Side-chain replacements in a minibinder against a plant protein annotated as angiotensin-converting enzyme 2

Target sequence: MCHKHQFPCLHCHPHDYIRMVQHMIENCLVFQMSKDECVEALAKHANIEPVITLTVWEELLKENKAFFQEYFQALSPRQSSVD

Starting binder, 94 residues: MSKKERIIERIEKLIKRAAKRLEEAGLSEEEKDELAGRAIGYLGPEVLVLIKMLEDEEEREEVYEKALEIFEKFFGKDFEKQKEELKEFFEENQ

Computed backbone of the complex, before any changes:
């Protein structure tokens, strides 16, 4: 049963929860936070499991390629490589 | 524009959008109270993450207070209970 304040719950309101995570990621991007920083901030301050953040991040990347290309260019000096 | 001012602007957009969704839903007074409670459950974490991007504690305290002012601006006095719940959430996570 959810809290009295109806705290975000993926089980109870999956669409609202995912939308919240999406908005948070977008805010992180606007402030030019890295993927790792975003995952850490959402876990630490909003109690969001990193796997959820990474999943939503990847879906946003697929749907908004042009935006992410501009984001990566704005970070240009410190590109992280993919293993 | 300072990082603090940019964060306040973003918080205002989030809160304004939530208030607009509540108004547009066309809900009864009982439904509005329930939906506003859910809105606080989502707004709190979103706003907290933005505030925590500020490294300076005094700036964070200022923005916590500003966020409550912005909440009242867009939700009005009818949601004083929800404003107090948001304030408690911020205090627990400082």
């Amino acid at each position: 049963m959810c809290h009295k304040h109806q705290f975000p719950c993926l089980h109870c309101h999956p669409h609202d929860y995912i939308r919240m995570v999406q908005h948070m990621i977008e805010n992180c991007l606007v402030f030019q936070m890295s993927k790792d920083e975003c995952v850490e901030a959402l876990a630490k301050h909003a109690n969001i499991e990193p796997v959820i953040t990474l999943t939503v991040w990847e879906e946003l990347l697929k749907e908004n390629k042009a935006f992410f290309q501009e984001y990566f260019q704005a970070l240009s000096p410190r590109q992280s490589s993919v293993d | 524009m300072s990082k603090k001012e940019r964060i306040i602007e973003r918080i205002e957009k989030l809160i304004k959008r939530a208030a607009k969704r509540l108004e547009e839903a066309g809900l009864s007074e009982e439904e509005k109270d329930e939906l506003a409670g859910r809105a606080i459950g989502y707004l709190g974490p979103e706003v907290l993450v933005l505030i925590k991007m500020l490294e300076d504690e005094e700036e964070r305290e200022e923005v916590y207070e500003k966020a409550l002012e912005i909440f009242e601006k867009f939700f009005g006095k009818d949601f004083e209970k929800q404003k107090e719940e948001l304030k408690e959430f911020f205090e627990e996570n400082q």

The target comes from a flowering plant (Mesangiospermae) and is annotated as angiotensin-converting enzyme 2; the sequence may represent a single domain. All structures and binding effects described here are predicted by computation, and none is measured in a laboratory.

The site is largely helical, with adjoining loops. In the starting design, binder helix 2 lies against target P8, H13, M20, M24, N27, C28, F31, M33, L42, H45 and A46, and its R38 forms a salt bridge with target D16. From binder helix 1, R6 and I7 rest on target F31, while R6, R10 and R17 hydrogen-bond to the target's V30 backbone, N27 and H23, respectively. Each candidate is made from, and compared with, the best design so far, called the incumbent.

Candidate 1. Y42S probably leaves the binder holding the target more tightly, according to the prediction. On helix 2, the tyrosine contacts target P8, D16 and M20. Serine keeps P8 and M20, and binder P45 now also reaches target M20. Removing the bulky ring may let the helix settle more comfortably against this methionine. Y42S is carried forward.

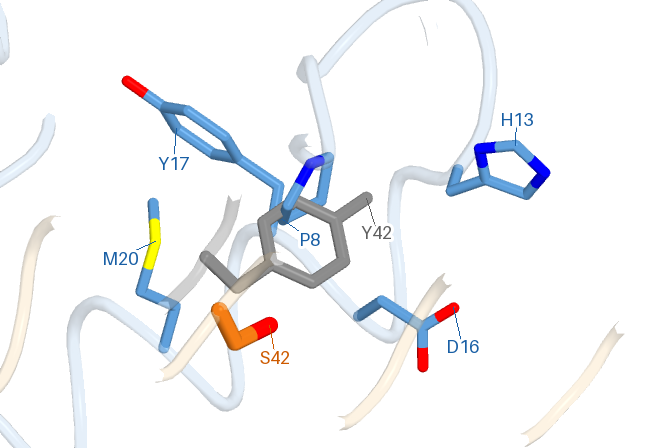
Y42S beside target P8, H13, D16, Y17 and M20, with the old side chain in gray, the new one in orange and target residues in blue. Only one of the repeated predictions is pictured each time, with dashes for its possible hydrogen bonds; the description keeps to bonds found in a majority of the models.

Candidate 2. The predicted effect of R17E with R21K on binding is neutral. On helix 1, R17 rests against target H23 in the incumbent, whereas glutamate finds no lasting partner. Lysine at 21 loses the arginine's salt bridge to target D16 and remains near the like charge of target R19. The lost contacts appear to contribute little overall, and the incumbent stands.

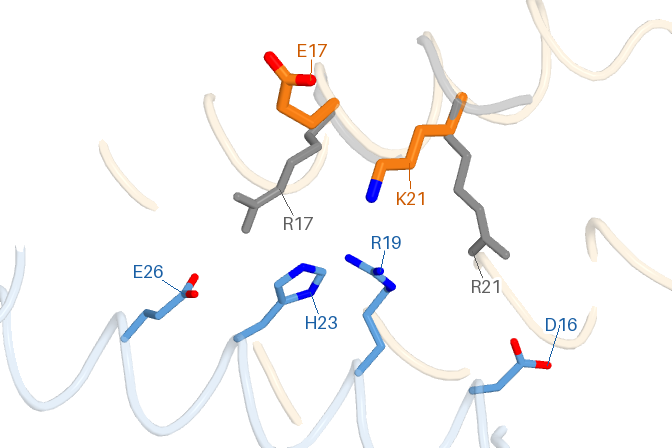
R17E and R21K with target D16, R19, H23 and E26.

Candidate 3. The variant carrying R6M and K52G shows poorer predicted binding. Methionine at 6 still covers target F31 but cannot donate the hydrogen bond to the target V30 backbone. Glycine at 52 all but abandons target H45 and, being flexible, may loosen helix 2. Elsewhere, binder V49 gains target L42, while binder R38 and S42 lose target H13 and M20, respectively. The replacements cannot be judged separately here, and neither is kept.

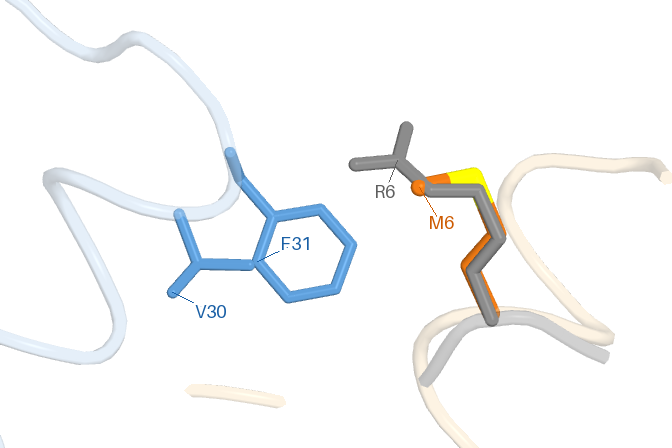
R6M with target V30 and F31.

Candidate 4. With G41W and L48H in place, the modelled binder plausibly binds the target better. Glycine at 41, on helix 2, only grazes the target's N-terminal loop, whereas tryptophan lies against its H5, Q6 and F7. Histidine at 48 contacts target H45, as leucine does. Binder V49 gains target M24 and H45, although binder R38 and S42 lose target H13 and M20. The benefit could come from wider loop coverage, a polar ring beside target H45, or both. Both replacements enter the incumbent.

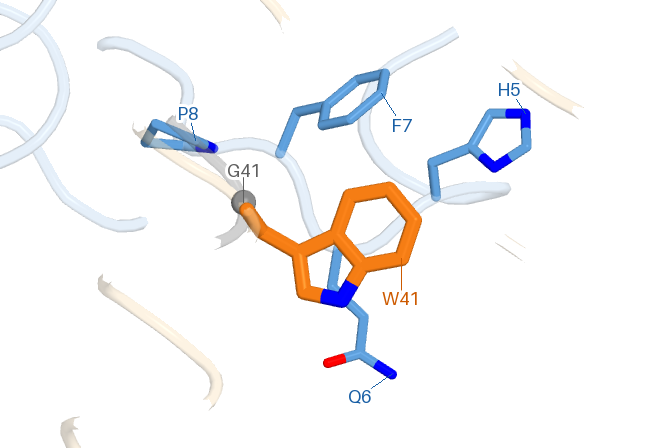
G41W with target H5, Q6, F7 and P8.

Candidate 5. P45L and E46Q probably tighten binding, as computed. In the middle of helix 2, leucine retains the proline's contacts with target F7 and M20 and adds target M24 and A46. Glutamine stays against target M20, H23 and M24 but lacks the glutamate's hydrogen bond to H23. Binder S42 gains target P8, and binder V49 loses target M24. Fuller nonpolar packing, a more regular helix and removal of a charge beside the methionines are all possible reasons. The pair is carried forward.

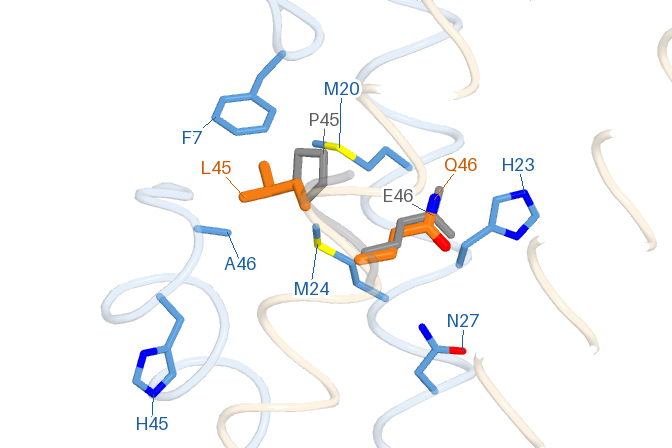
P45L and E46Q with target F7, M20, H23, M24, N27, H45 and A46.

Candidate 6. The computed effect of W41N with F89M is detrimental. Asparagine keeps contact with target Q6 and F7 and adds a hydrogen bond to the Q6 backbone. Methionine at 89, on helix 4, still meets target F7, but binder L45 no longer does. Stripping aromatic rings from around target F7 may cost more than the new bond repays, though the share of each replacement is unknown. The incumbent is retained.

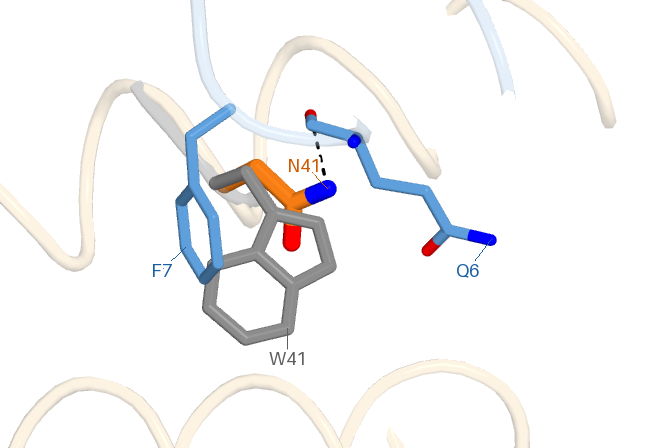
W41N with target Q6 and F7.

Candidate 7. The R10L variant shows essentially unchanged predicted binding. On helix 1, arginine hydrogen-bonds to target N27 and leans on target F31, while leucine simply rests against N27. The hydrogen bond therefore seems dispensable, at least when a nonpolar contact takes its place. The incumbent keeps R10.

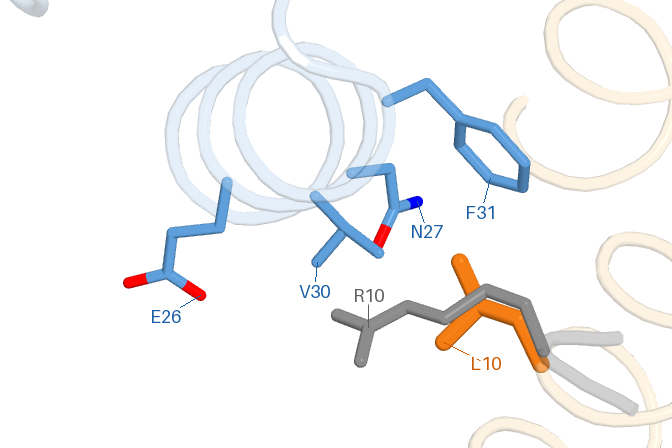
R10L with target E26, N27, V30 and F31.

Candidate 8. With R10Y and H48Y in place, the binder is expected to bind the target less well. Tyrosine at 10 preserves a hydrogen bond to target N27 and spreads over target N27, V30 and F31; tyrosine at 48 remains against target H45. Binder Q46 gains a hydrogen bond to target N27, while binder L50 loses touch with that residue. These contacts do not explain the decline, although either larger ring might fit awkwardly. Neither replacement is adopted.

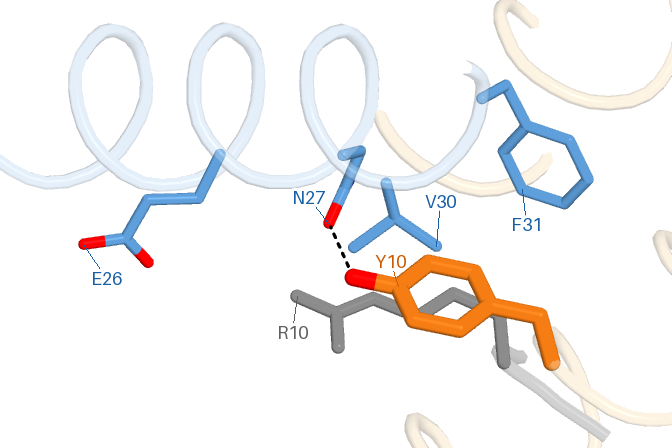
R10Y with target E26, N27, V30 and F31.

Candidate 9. L45P and H48R probably leave the modelled binder attached less tightly. Restoring proline keeps target F7, M20 and A46 but gives up target M24. Arginine at 48 stays on target H45 and hydrogen-bonds to its backbone, and binder W41 gains a hydrogen bond to target Q6. The added bonds apparently fail to offset thinner packing, a proline within the helix or a new charge at 48; these causes cannot be separated. The incumbent stands.

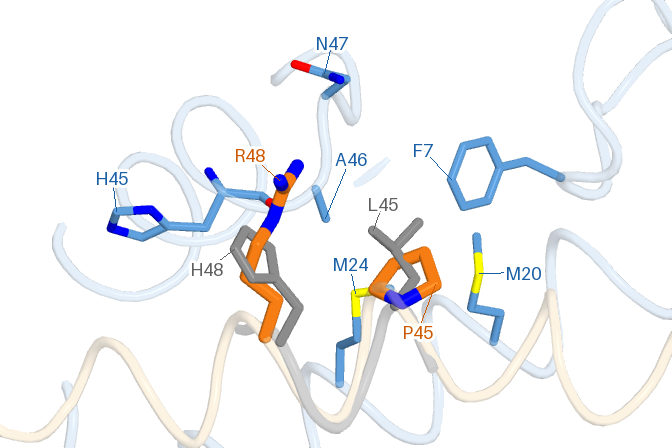
L45P and H48R with target F7, M20, M24, H45, A46 and N47.

Candidate 10. The predicted effect of L45V is neutral. Valine holds target F7, M20 and M24 and exchanges target A46 for P8. Binder R38 gains target Q6 and binder V49 gains target M24, while binder S42 loses target P8. Leucine and valine both reach target M24, which proline does not, and this may be why either serves. L45 remains in the incumbent.

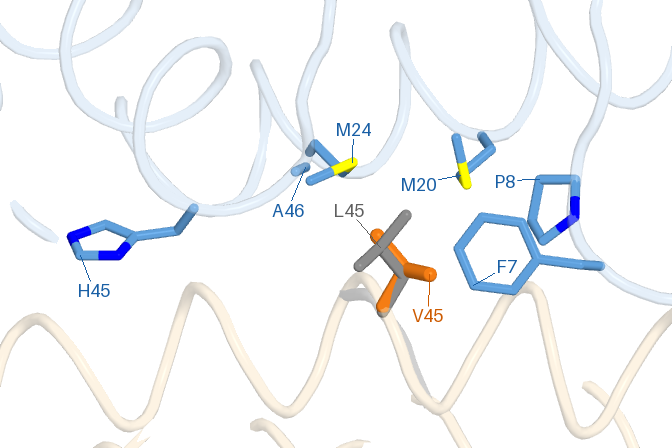
L45V with target F7, P8, M20, M24, H45 and A46.

Candidate 11. The R17L variant shows about the same computed binding. In the present incumbent, this helix 1 arginine only brushes target H23, and leucine makes no persistent contact. The position seems too peripheral for its charge to matter, and the replacement is not kept.

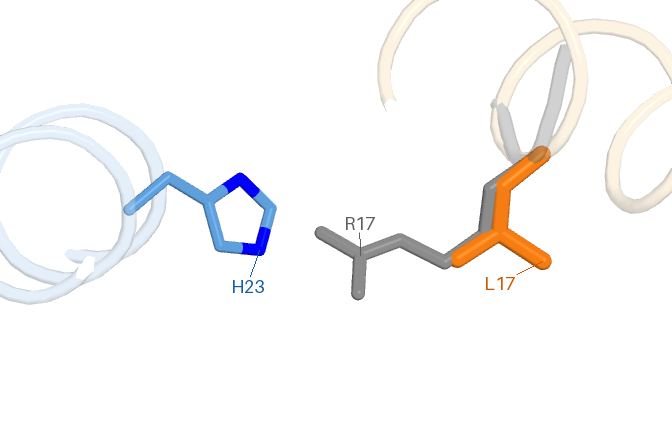
R17L with target H23.

Candidate 12. With W41G and E85D in place, the binder plausibly binds about as well in the prediction. Glycine reduces the tryptophan's packing against target Q6 and F7 to a glancing contact with that loop. On helix 4, the hydrogen bond from position 85 to target Q6 becomes one involving backbone. Unless aspartate compensates, the tryptophan matters less than its size suggests, and L48H may have contributed to the gain in candidate 4. The incumbent is unchanged.

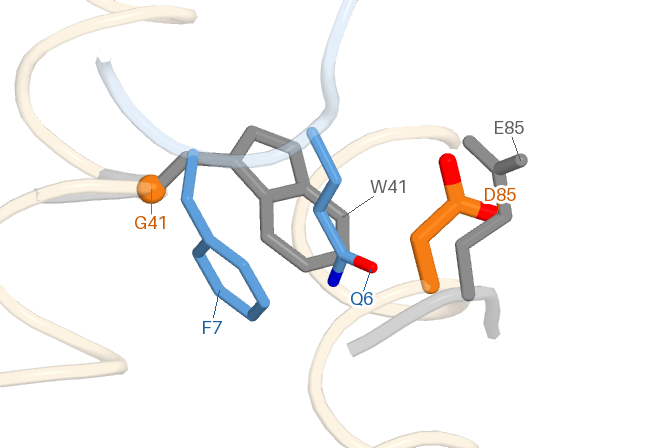
W41G and E85D with target Q6 and F7.

Candidate 13. R38S and S42E probably weaken binding, as modelled. Serine at 38 forfeits both the salt bridge to target D16 and the contact with target H13, and merely skims target Q6. Glutamate at 42 keeps target M20 but loses P8, while binder Q46 gains a hydrogen bond to target N27. Removing a positive charge and adding a negative one near the acidic target D16 is a likely cause, though neither change is tested alone. Both are discarded.

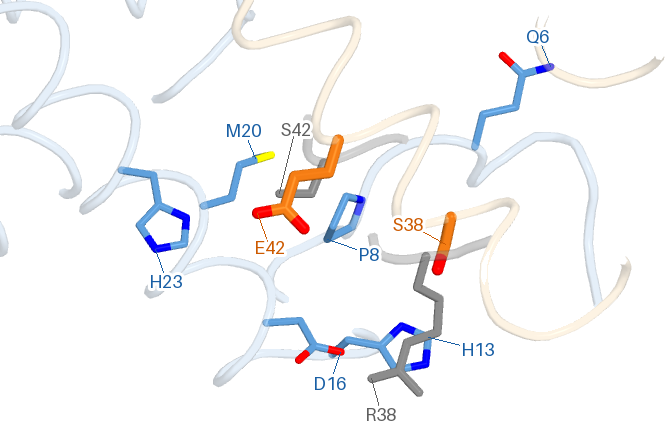
R38S and S42E with target Q6, P8, H13, D16, M20 and H23.

Candidate 14. The computed effect of R6L is neutral. Leucine maintains the contact from helix 1 to target F31 without the hydrogen bond to the target V30 backbone. Covering the ring appears sufficient here, which points toward K52G as the likelier liability in candidate 3. R6 is retained.

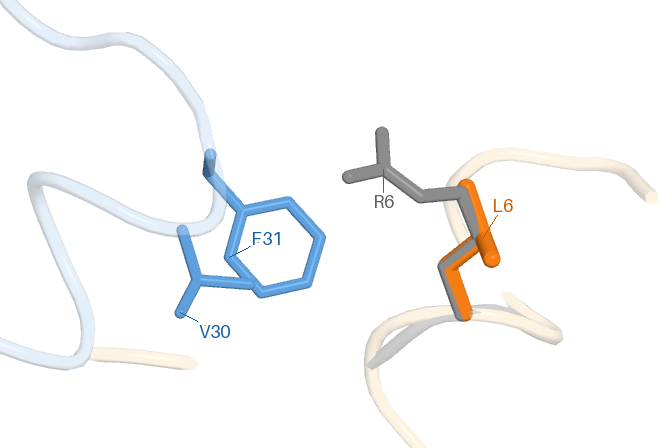
R6L with target V30 and F31.

Candidate 15. The F89I variant shows poorer predicted binding. Isoleucine still touches target F7 from helix 4, and binder S42 loses target P8. Since contact with F7 persists, its quality may be what differs: a short, branched side chain cannot offer the broad face or reach of an aromatic ring. This would also fit the result with F89M in candidate 6. The incumbent keeps F89.

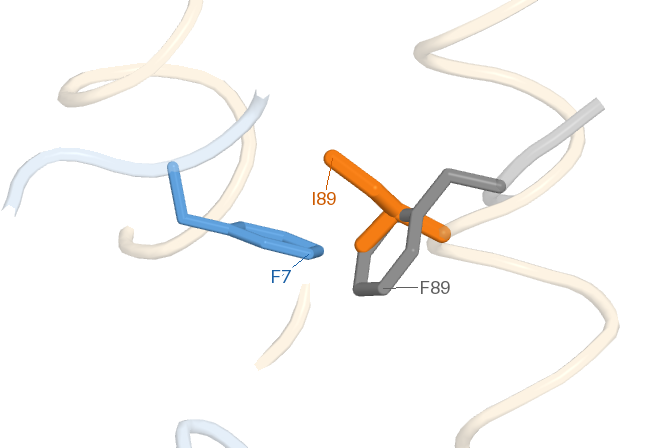
F89I with target F7.

Candidate 16. With Q46A in place, the binder is predicted to bind the target far worse. Glutamine spans target M20, H23 and M24, whereas alanine reaches only M24. Binder V49 gains target M24, and binder S42 loses target P8. The methyl group probably leaves a gap at the center of the interface, where both glutamate and glutamine are long enough to lie across the target helix. Q46 stays.

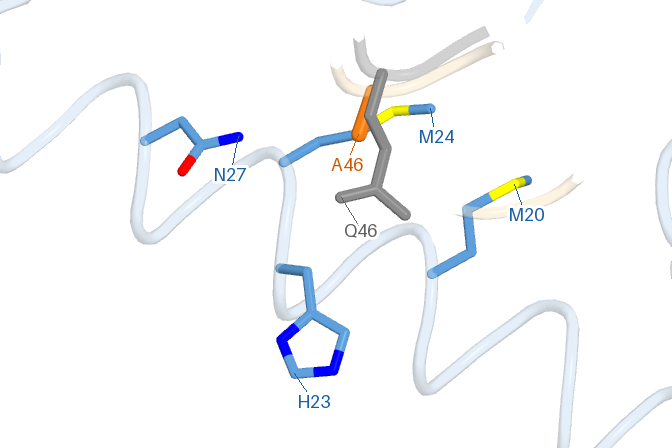
Q46A with target M20, H23, M24 and N27.

Candidate 17. K3M and R6K probably leave predicted binding just as tight. Near the start of helix 1, methionine at 3 turns a marginal approach to target F31 into a packing contact. Lysine at 6 stays on that ring but loses the hydrogen bond to the target V30 backbone. The changes may be individually small or may cancel, and neither is carried forward.

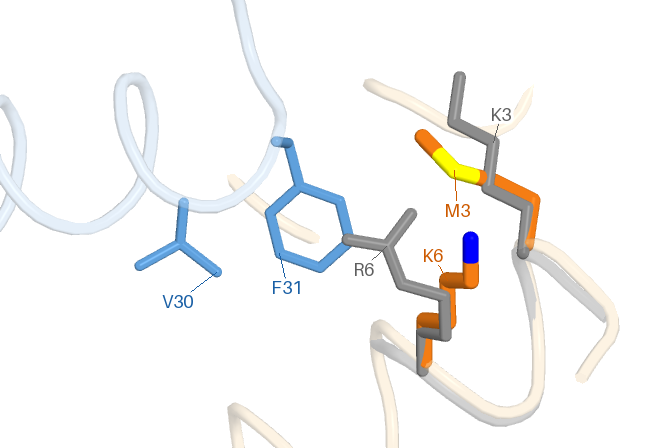
K3M and R6K with target V30 and F31.

Candidate 18. The modelled effect of E85H with F89Y is neutral. On helix 4, histidine at 85 loses the hydrogen bond to target Q6 and has no stable partner, while tyrosine at 89 remains against target F7. This is consistent with a preference for an aromatic ring at 89 and a minor role for the bond from 85. The incumbent stands.

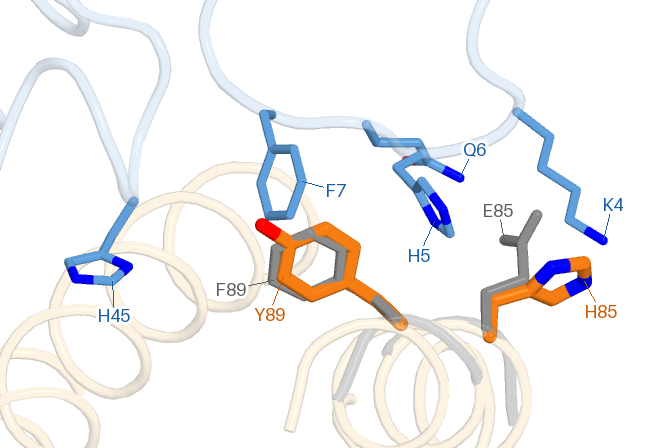
E85H and F89Y with target K4, H5, Q6, F7 and H45.

The best design overall is candidate 5, which carries G41W, Y42S, P45L, E46Q and L48H. It is predicted to bind far better than the starting design, and its interface is modelled with confidence.

Final binder: MSKKERIIERIEKLIKRAAKRLEEAGLSEEEKDELAGRAIWSLGLQVHVLIKMLEDEEEREEVYEKALEIFEKFFGKDFEKQKEELKEFFEENQ

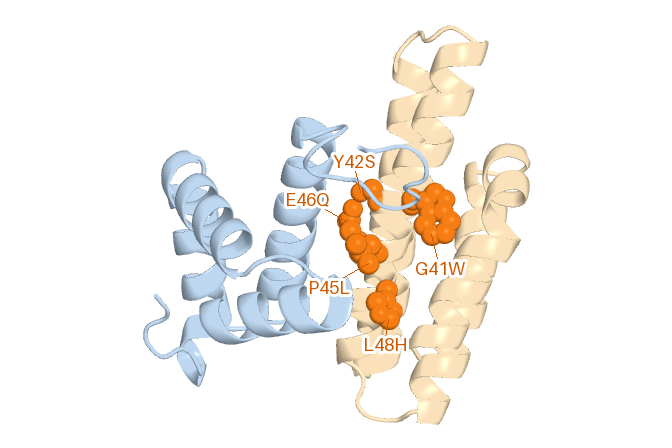
The whole final complex, with the target in pale blue, the binder in pale orange and side chains that differ from the start as orange spheres.

The predictions favor an interface carried by binder helix 2, fitted closely to target M20, H23 and M24. Binder position 46 is the most sensitive of those tested alone and calls for a side chain with the reach of glutamine. Position 45 suits an aliphatic residue, leucine or valine, and position 42 does better with a small serine than with tyrosine. On helix 4, position 89 favors an aromatic ring against target F7. Paired replacements give less direct support for binder R38 opposite target D16, and for binder H48 and K52 beside target H45. Binder I7, L50 and M53 also cover target F31, but their preferences are untested.

Binder positions 3, 6, 10, 17, 21 and 85 each tolerate some change, and even W41 can be given up when E85D accompanies its loss. The predictions argue against truncating position 46, keeping a bulky ring at 42 or removing the ring at 89. With less certainty, they disfavor shifting the charge toward negative near target D16, proline at binder 45, glycine at 52, and tyrosine or arginine at 48. Added hydrogen bonds repeatedly accompany poorer predicted binding, so well-fitted packing at the center of the site appears to be the better guide.